A lone histidine sits in a loop at the binding site considered here, on a surface otherwise formed by helices and lined largely with leucines and basic residues. The site belongs to the 50S ribosomal protein L7ae from Bacillota, the target of a 92-residue minibinder. All structures and outcomes described here come from a computational model and have not been verified by experiment.

The target sequence is: MVNKILSLLGLARRAGKTVLGFDSTCAAMEKGRIRLVIMAGDTAVNTRKKMEKNCRRHNVPFYYLANREELGRAIGKKAQVVLGLPTHGLTGLIMKELTAYARAGGVAQRVPCEDDKK

The starting binder sequence is: SEEELERFIESRSRDELRKYADERFDRVFEAKERGRLSRSLMEDALRFFTRVEEHVRKREGRDSDEARRLVRELEELKEAVRAMLRLFDRRQ

A model of the two together, with the target as the first chain:
Amino acid sequence: MVNKILSLLGLARRAGKTVLGFDSTCAAMEKGRIRLVIMAGDTAVNTRKKMEKNCRRHNVPFYYLANREELGRAIGKKAQVVLGLPTHGLTGLIMKELTAYARAGGVAQRVPCEDDKK
Amino acid sequence: SEEELERFIESRSRDELRKYADERFDRVFEAKERGRLSRSLMEDALRFFTRVEEHVRKREGRDSDEARRLVRELEELKEAVRAMLRLFDRRQ
Repeated sequence: MVNKILSLLGLARRAGKTVLGFDSTCAAMEKGRIRLVIMAGDTAVNTRKKMEKNCRRHNVPFYYLANREELGRAIGKKAQVVLGLPTHGLTGLIMKELTAYARAGGVAQRVPCEDDKK
Repeated sequence: SEEELERFIESRSRDELRKYADERFDRVFEAKERGRLSRSLMEDALRFFTRVEEHVRKREGRDSDEARRLVRELEELKEAVRAMLRLFDRRQ
């Protein structure tokens, strides 16, 4: 079902190309080093809103995928809520699979381009 | 066979080459997921990606946005296969 995306995340982690956690991802995004954010579907509402706002400000797409235990296990950790993926490496591959999965109704996609006026 | 590969690559558009690269990677990835990955399969994929990358750099120049995008995609595919190769070697 979604295991291809999770397996690709594991490969990205092994290549040393993932940023883990909310604060580290936001810091890397401020420096223009993040092309994609993945969040666990069970992320707390306040964390979700803060990350979405930051992603919209920097024009970084984000997707919700799995839950924190599944996301953590895919990258060799116990639980993980936020992953930042860099502007290079496997990110384009992962985005292609996320787009296909979203079209099948599998993820809550996100879309930048929406104005941050709110 | 090297000559056949070069002729194949030279006769294809950028969009076709992108599609073939994606299909080649999908075969490698599926083999990995089914426990049928082999070193030769990964090495053949890496060689194909490298040849396409060399062709695109030679023909399109560095000013084409579409050429730069394809080169970046090919590098991403190569990194994924190299990561698979490292995992493959470690399981031995």

The binder initially engages the target through its second and fourth helices. On helix 2, Phe25 rests on target Leu93 and Phe29 on target Lys4, Ser7 and Leu8, while Asp22 and Asp26 form salt bridges with target Lys96 and Lys4, respectively. On helix 4, Leu77, Ala80, Met84 and Leu87 meet target Leu93, Leu90, Leu11 and Arg14, in that order. Each step alters the best binder so far, termed the reference, and is compared with it.

The first step puts phenylalanine in place of Lys32 on helix 2 and lysine in place of Arg90 on helix 4, and the variant ranks higher. Lys32 has no stable contact with the target, whereas the new aromatic ring lies against target Leu11. Binder position 90 makes no steady contact with either side chain. Covering a hydrophobic leucine is the likelier source of the gain, although neither substitution is tested alone. Both enter the reference.

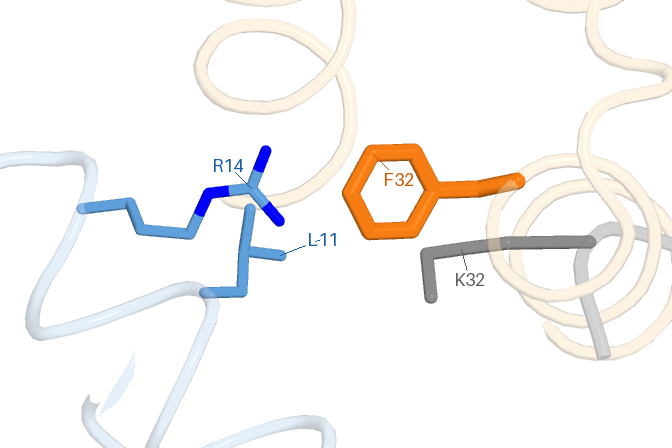
Phenylalanine in place of Lys32 beside target Leu11 and Arg14, with the old side chain in gray, the new one in orange and target residues in blue. Dashes in these pictures mark polar contacts in a single prediction; the text goes by what most predictions agree on, which may be fewer bonds.

Isoleucine in place of Leu87, on helix 4, is predicted to be neutral. Both isomers lie against target Arg14, whose side chain offers a hydrocarbon stem as well as a charged tip. Moving the branch point apparently matters little here, and the reference keeps leucine.

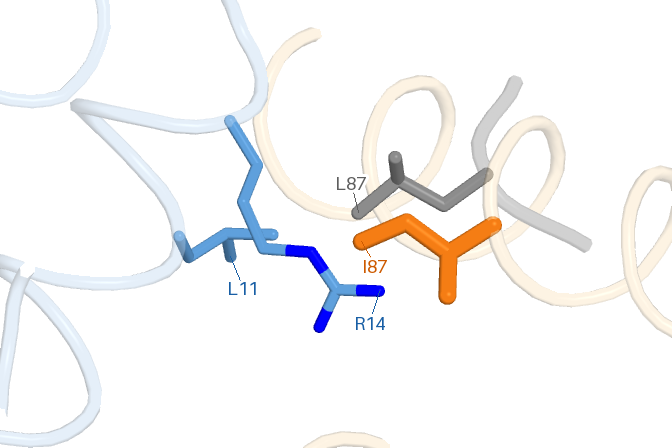
Isoleucine in place of Leu87, with target Leu11 and Arg14.

With threonine in place of Arg72, also on helix 4, the ranking is essentially unchanged. Neither side chain touches the target consistently, and the accompanying loss of contact between binder Glu79 and target Gly89 has no evident cost. The substitution is not retained.

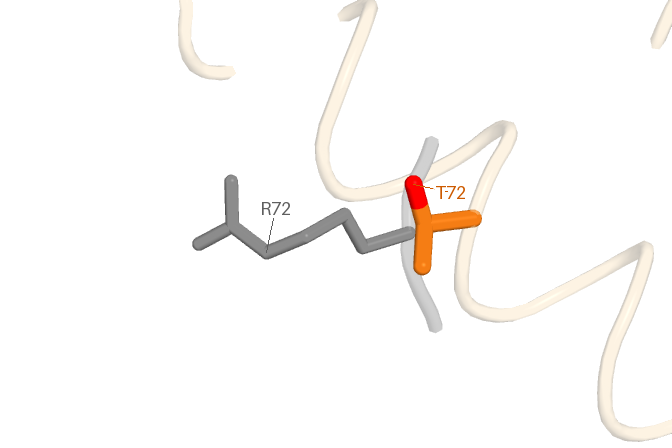
Threonine in place of Arg72, with no target residue near enough to be drawn.

The next step, isoleucine in place of Glu76 on helix 4, is expected to reduce affinity. The glutamate forms a salt bridge with target Arg35 and rests on Gly92; isoleucine gives up both and meets Gly89. Binder Phe29 gains target Leu11, but Leu77 and Ala80 lose their hold on target Leu93 and Leu90. A bulky, β-branched residue may sit poorly against this glycine-bearing surface and unsettle its neighbours. Glutamate stays.

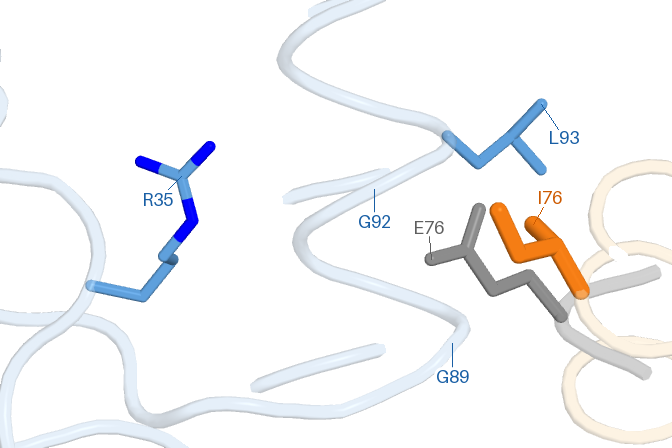
Isoleucine in place of Glu76, with target Arg35, Gly89, Gly92 and Leu93.

Asparagine in place of Ala83, further along helix 4, underperforms in silico. The alanine methyl group touches target Leu11, while asparagine reaches Ala15 instead. The amide probably pays for leaving water in a nonpolar setting that offers it no compensating hydrogen bond, and the variant is set aside.

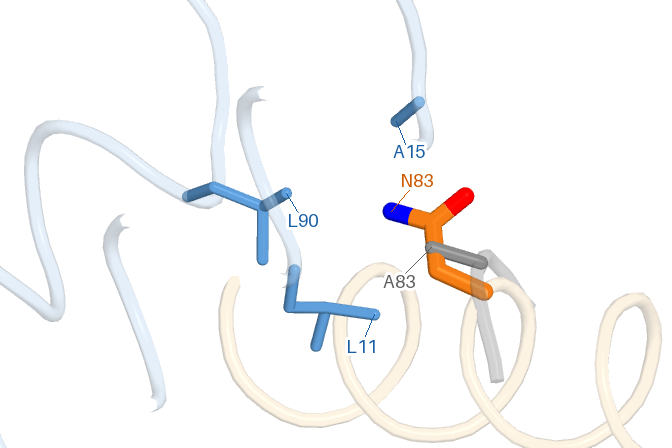
Asparagine in place of Ala83, with target Leu11, Ala15 and Leu90.

With valine in place of Ala83, predicted binding is stronger. Valine preserves the contact with target Leu11 and extends to Ala15 and Leu90. Elsewhere, binder Phe29 gains target Leu11, Glu79 forms a hydrogen bond to the loop histidine, target His88, and Glu76 picks up target Gly89 while losing its salt bridge to Arg35. Set beside the asparagine result, this suggests room for a somewhat larger side chain, provided it is nonpolar. Valine is carried forward.

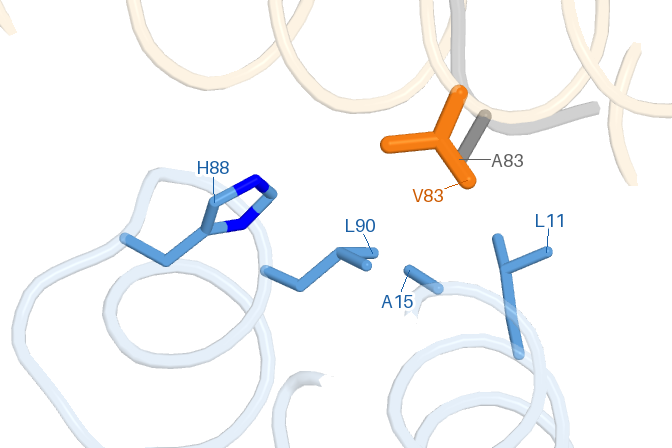
Valine in place of Ala83, with target Leu11, Ala15, His88 and Leu90.

Phenylalanine in place of Leu87 ranks lower. The ring keeps the leucine's contact with target Arg14 and adds Leu11, so the contacts alone do not explain the decline. Since isoleucine is tolerated, the position may prefer a moderately sized aliphatic group to a larger, rigid ring. The reference is unchanged.

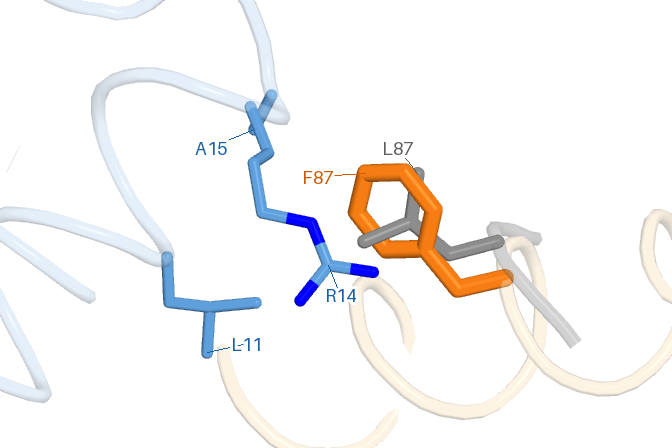
Phenylalanine in place of Leu87, with target Leu11, Arg14 and Ala15.

Asparagine in place of Glu76 is predicted to be beneficial. In the current reference the glutamate lies against target Gly89 and Gly92 and no longer pairs with Arg35, so there is no salt bridge to sacrifice. Asparagine keeps Gly89 and exchanges Gly92 for Leu93. A short, uncharged polar side chain plausibly fits here better than an unpaired carboxylate or, in the earlier background, a branched hydrophobe. This variant becomes the reference.

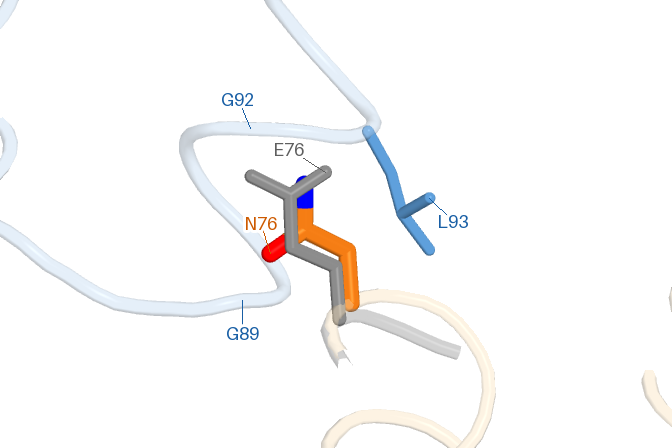
Asparagine in place of Glu76, with target Gly89, Gly92 and Leu93.

Serine in place of Ala21, on helix 2, leaves predicted binding about the same. Neither residue makes lasting contact with the target, so the added hydroxyl has no apparent partner there. Alanine is kept.

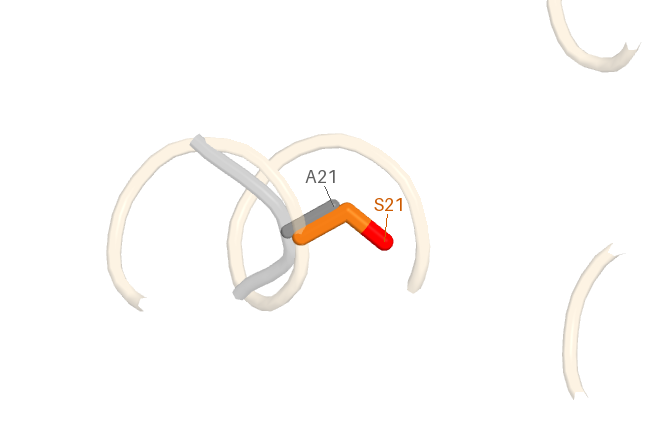
Serine in place of Ala21, with no target residue within drawing range.

Threonine in place of Arg72, now in the background containing Val83 and Asn76, again performs on a par with the reference in silico. Both side chains still lack a steady target contact, consistent with a peripheral position. Arginine remains.

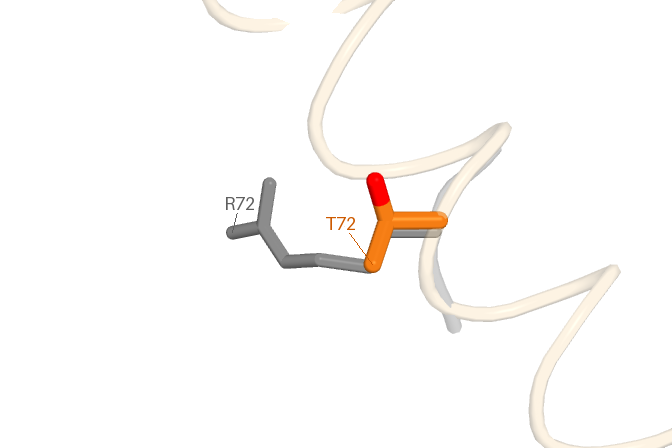
Threonine in place of Arg72 in the updated binder, with no target residue close enough to show.

Tyrosine in place of Glu33, on helix 2, is predicted to be deleterious. Where glutamate has no stable contact, tyrosine lies against target Lys4, Leu8, Leu93 and Glu97 and forms a hydrogen bond with Glu97. However, the binder shifts on the target, and its Phe25 loses target Leu8. The large ring seems to win its contacts by disturbing an existing fit, and it is not adopted.

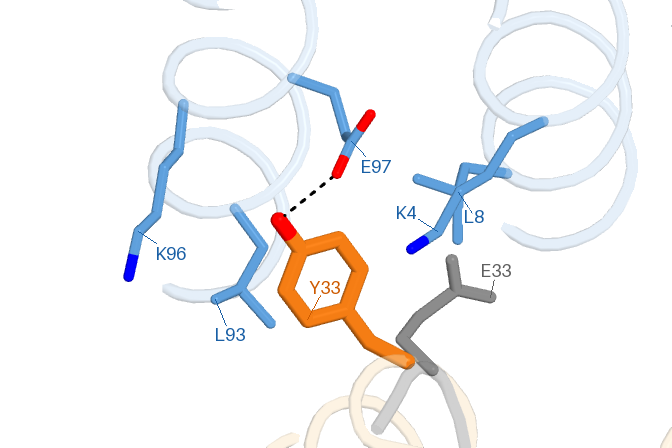
Tyrosine in place of Glu33, with the old binder laid onto the new pose and target Lys4, Leu8, Leu93, Lys96 and Glu97 drawn.

With leucine in place of Glu79 on helix 4, predicted binding is far weaker. The glutamate rests on target His88 and Gly89, forming hydrogen bonds to the histidine and to the glycine backbone. Leucine touches target Gly89 and Leu90, but its side chain cannot make such bonds. Binder Asn76 also loses target Gly89 and Leu93, and Ala80 loses target Leu90. Glu79 therefore appears to be a polar anchor that holds this part of the helix in register, and it is preserved.

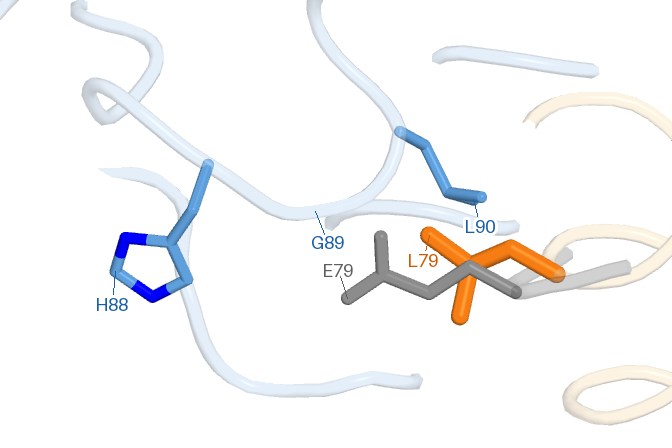
Leucine in place of Glu79, with target His88, Gly89 and Leu90.

The following step combines phenylalanine in place of Glu73 with glutamine in place of Arg86, both on helix 4, and has no clear effect on the ranking. Glu73 lies against target Lys96 and forms a salt bridge with it; phenylalanine keeps the contact without the charge pairing and adds Leu93. Arg86 only grazes target Ala15, and glutamine makes no steady contact. New hydrophobic packing may offset the lost salt bridge, but the individual effects cannot be separated. Neither substitution is taken up.

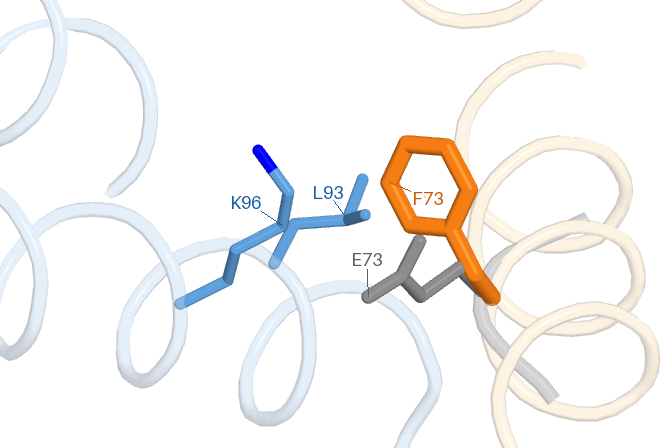
Phenylalanine in place of Glu73, with target Leu93 and Lys96.

Glutamate in place of Arg69, on helix 4, is predicted to be neutral. The charge is reversed, but neither residue engages the target stably, which probably accounts for the indifference. The reference stands.

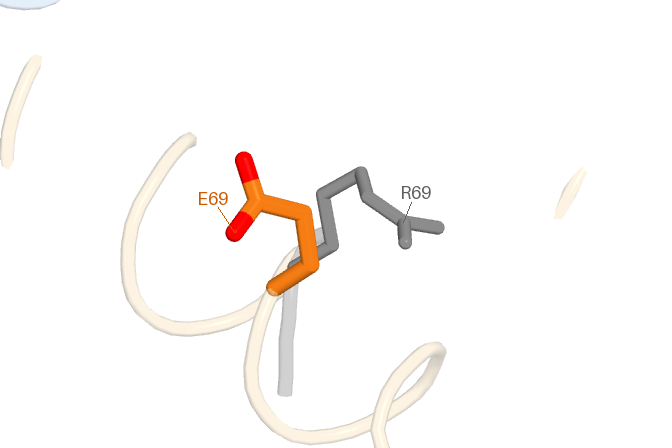
Glutamate in place of Arg69, with no target residue near enough to appear.

Leucine in place of Phe25, on helix 2, is expected to reduce affinity. The phenyl ring spans target Leu8 and Leu93, whereas leucine merely brushes Leu93. A new contact between binder Phe32 and target Arg14 does not make up the difference. Leucine seems too short to fill the space, and phenylalanine is retained.

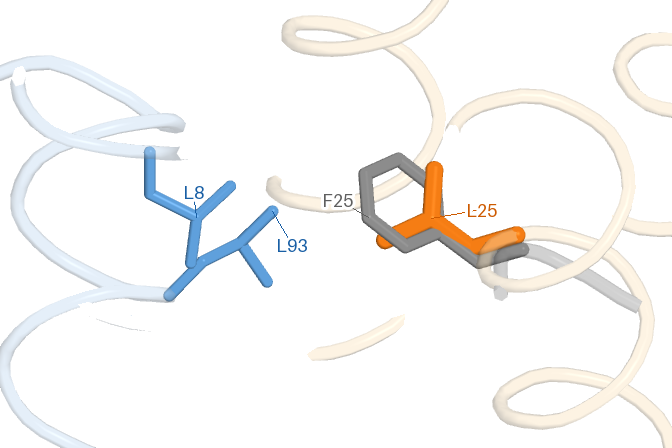
Leucine in place of Phe25, with target Leu8 and Leu93.

Tyrosine in place of Phe25 also ranks lower. It holds target Leu93 but, like leucine, loses Leu8. Aromatic character alone is apparently insufficient, perhaps because the hydroxyl is hard to accommodate among leucines and displaces the ring. The reference again keeps phenylalanine.

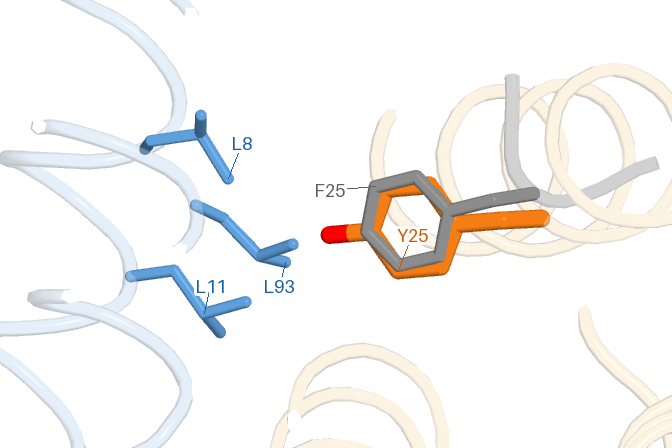
Tyrosine in place of Phe25, with target Leu8, Leu11 and Leu93.

Lysine in place of Arg18, on helix 2, ranks about level with the reference. Both place a positive charge near target Lys96, so any repulsion presumably persists. The substitution, which is not carried forward, says little about what removing the charge would do.

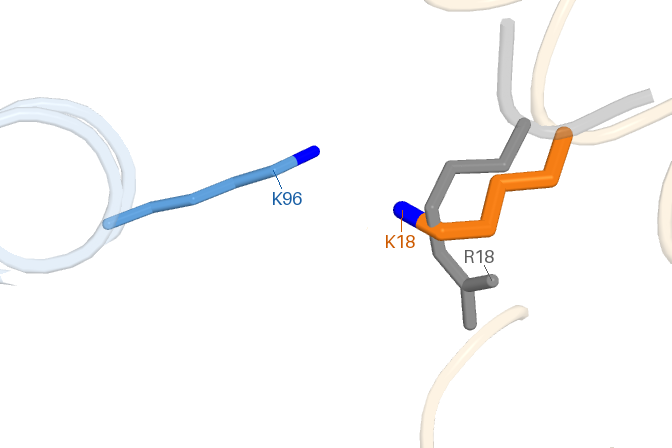
Lysine in place of Arg18, with target Lys96.

Leucine in place of Phe25, combined with glutamate in place of Met84 on helix 4, underperforms by a wide margin in silico. In the reference, Phe25 covers target Leu8 and Leu93 and Met84 rests on Leu11. The variant cannot be placed on the target with confidence, so no new contacts can be assigned. Because Leu25 alone costs less, a carboxylate facing target Leu11 probably compounds the damage, although Glu84 is not tested by itself. Both substitutions are discarded.

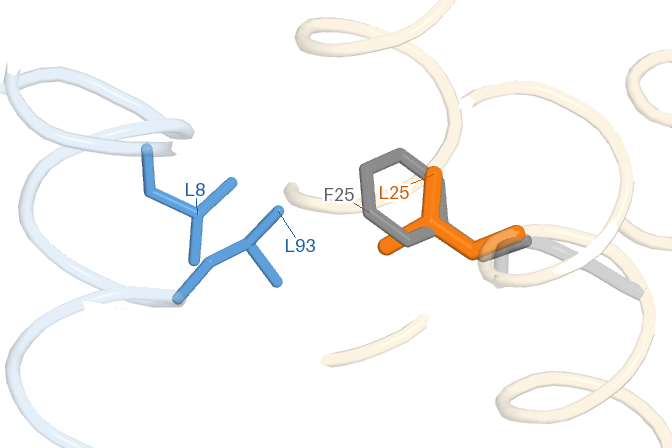
Leucine in place of Phe25, with the variant laid onto the earlier design's pose and target Leu8 and Leu93 drawn.

The best design overall carries phenylalanine in place of Lys32, asparagine in place of Glu76, valine in place of Ala83 and lysine in place of Arg90. It ranks far higher than the starting binder, and its interface is predicted with confidence.

Its sequence is: SEEELERFIESRSRDELRKYADERFDRVFEAFERGRLSRSLMEDALRFFTRVEEHVRKREGRDSDEARRLVRELENLKEAVRVMLRLFDKRQ

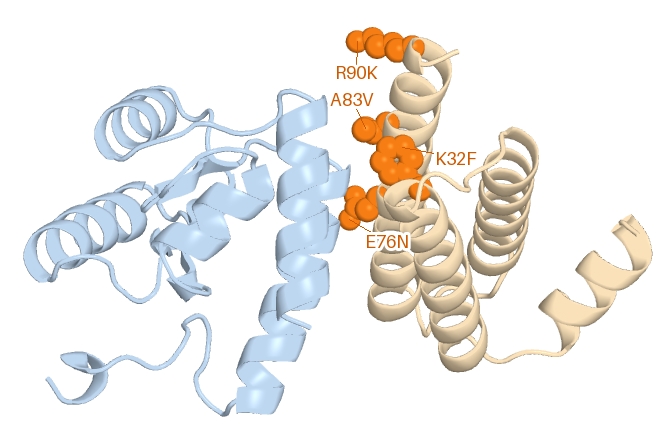
The final complex, with the target in pale blue, the binder in pale orange and the side chains that differ from the start as orange spheres.

The predictions favor a binder that covers the target's leucines with closely fitted nonpolar side chains. Phenylalanine at binder position 25 spans target Leu8 and Leu93, while Phe29, Phe32, Val83 and Met84 gather around target Leu11, with valine also reaching Ala15 and Leu90. Binder Leu77 and Ala80 complete this surface, and either leucine or isoleucine at position 87 suits target Arg14. Near target His88 and Gly89 the preference is polar, with a hydrogen-bonding glutamate at binder position 79 and a small neutral amide at 76. Binder Asp22, Asp26 and Glu73 pair with the target's lysines, and positions 18, 21, 69 and 72 tolerate the substitutions tried.

The same predictions argue against leucine or tyrosine at binder position 25, aliphatic replacements at 76 and 79, a polar amide at 83 and probably a negative charge at 84. They also disfavor large rings at 33 and 87, where additional contacts come with weaker predicted binding.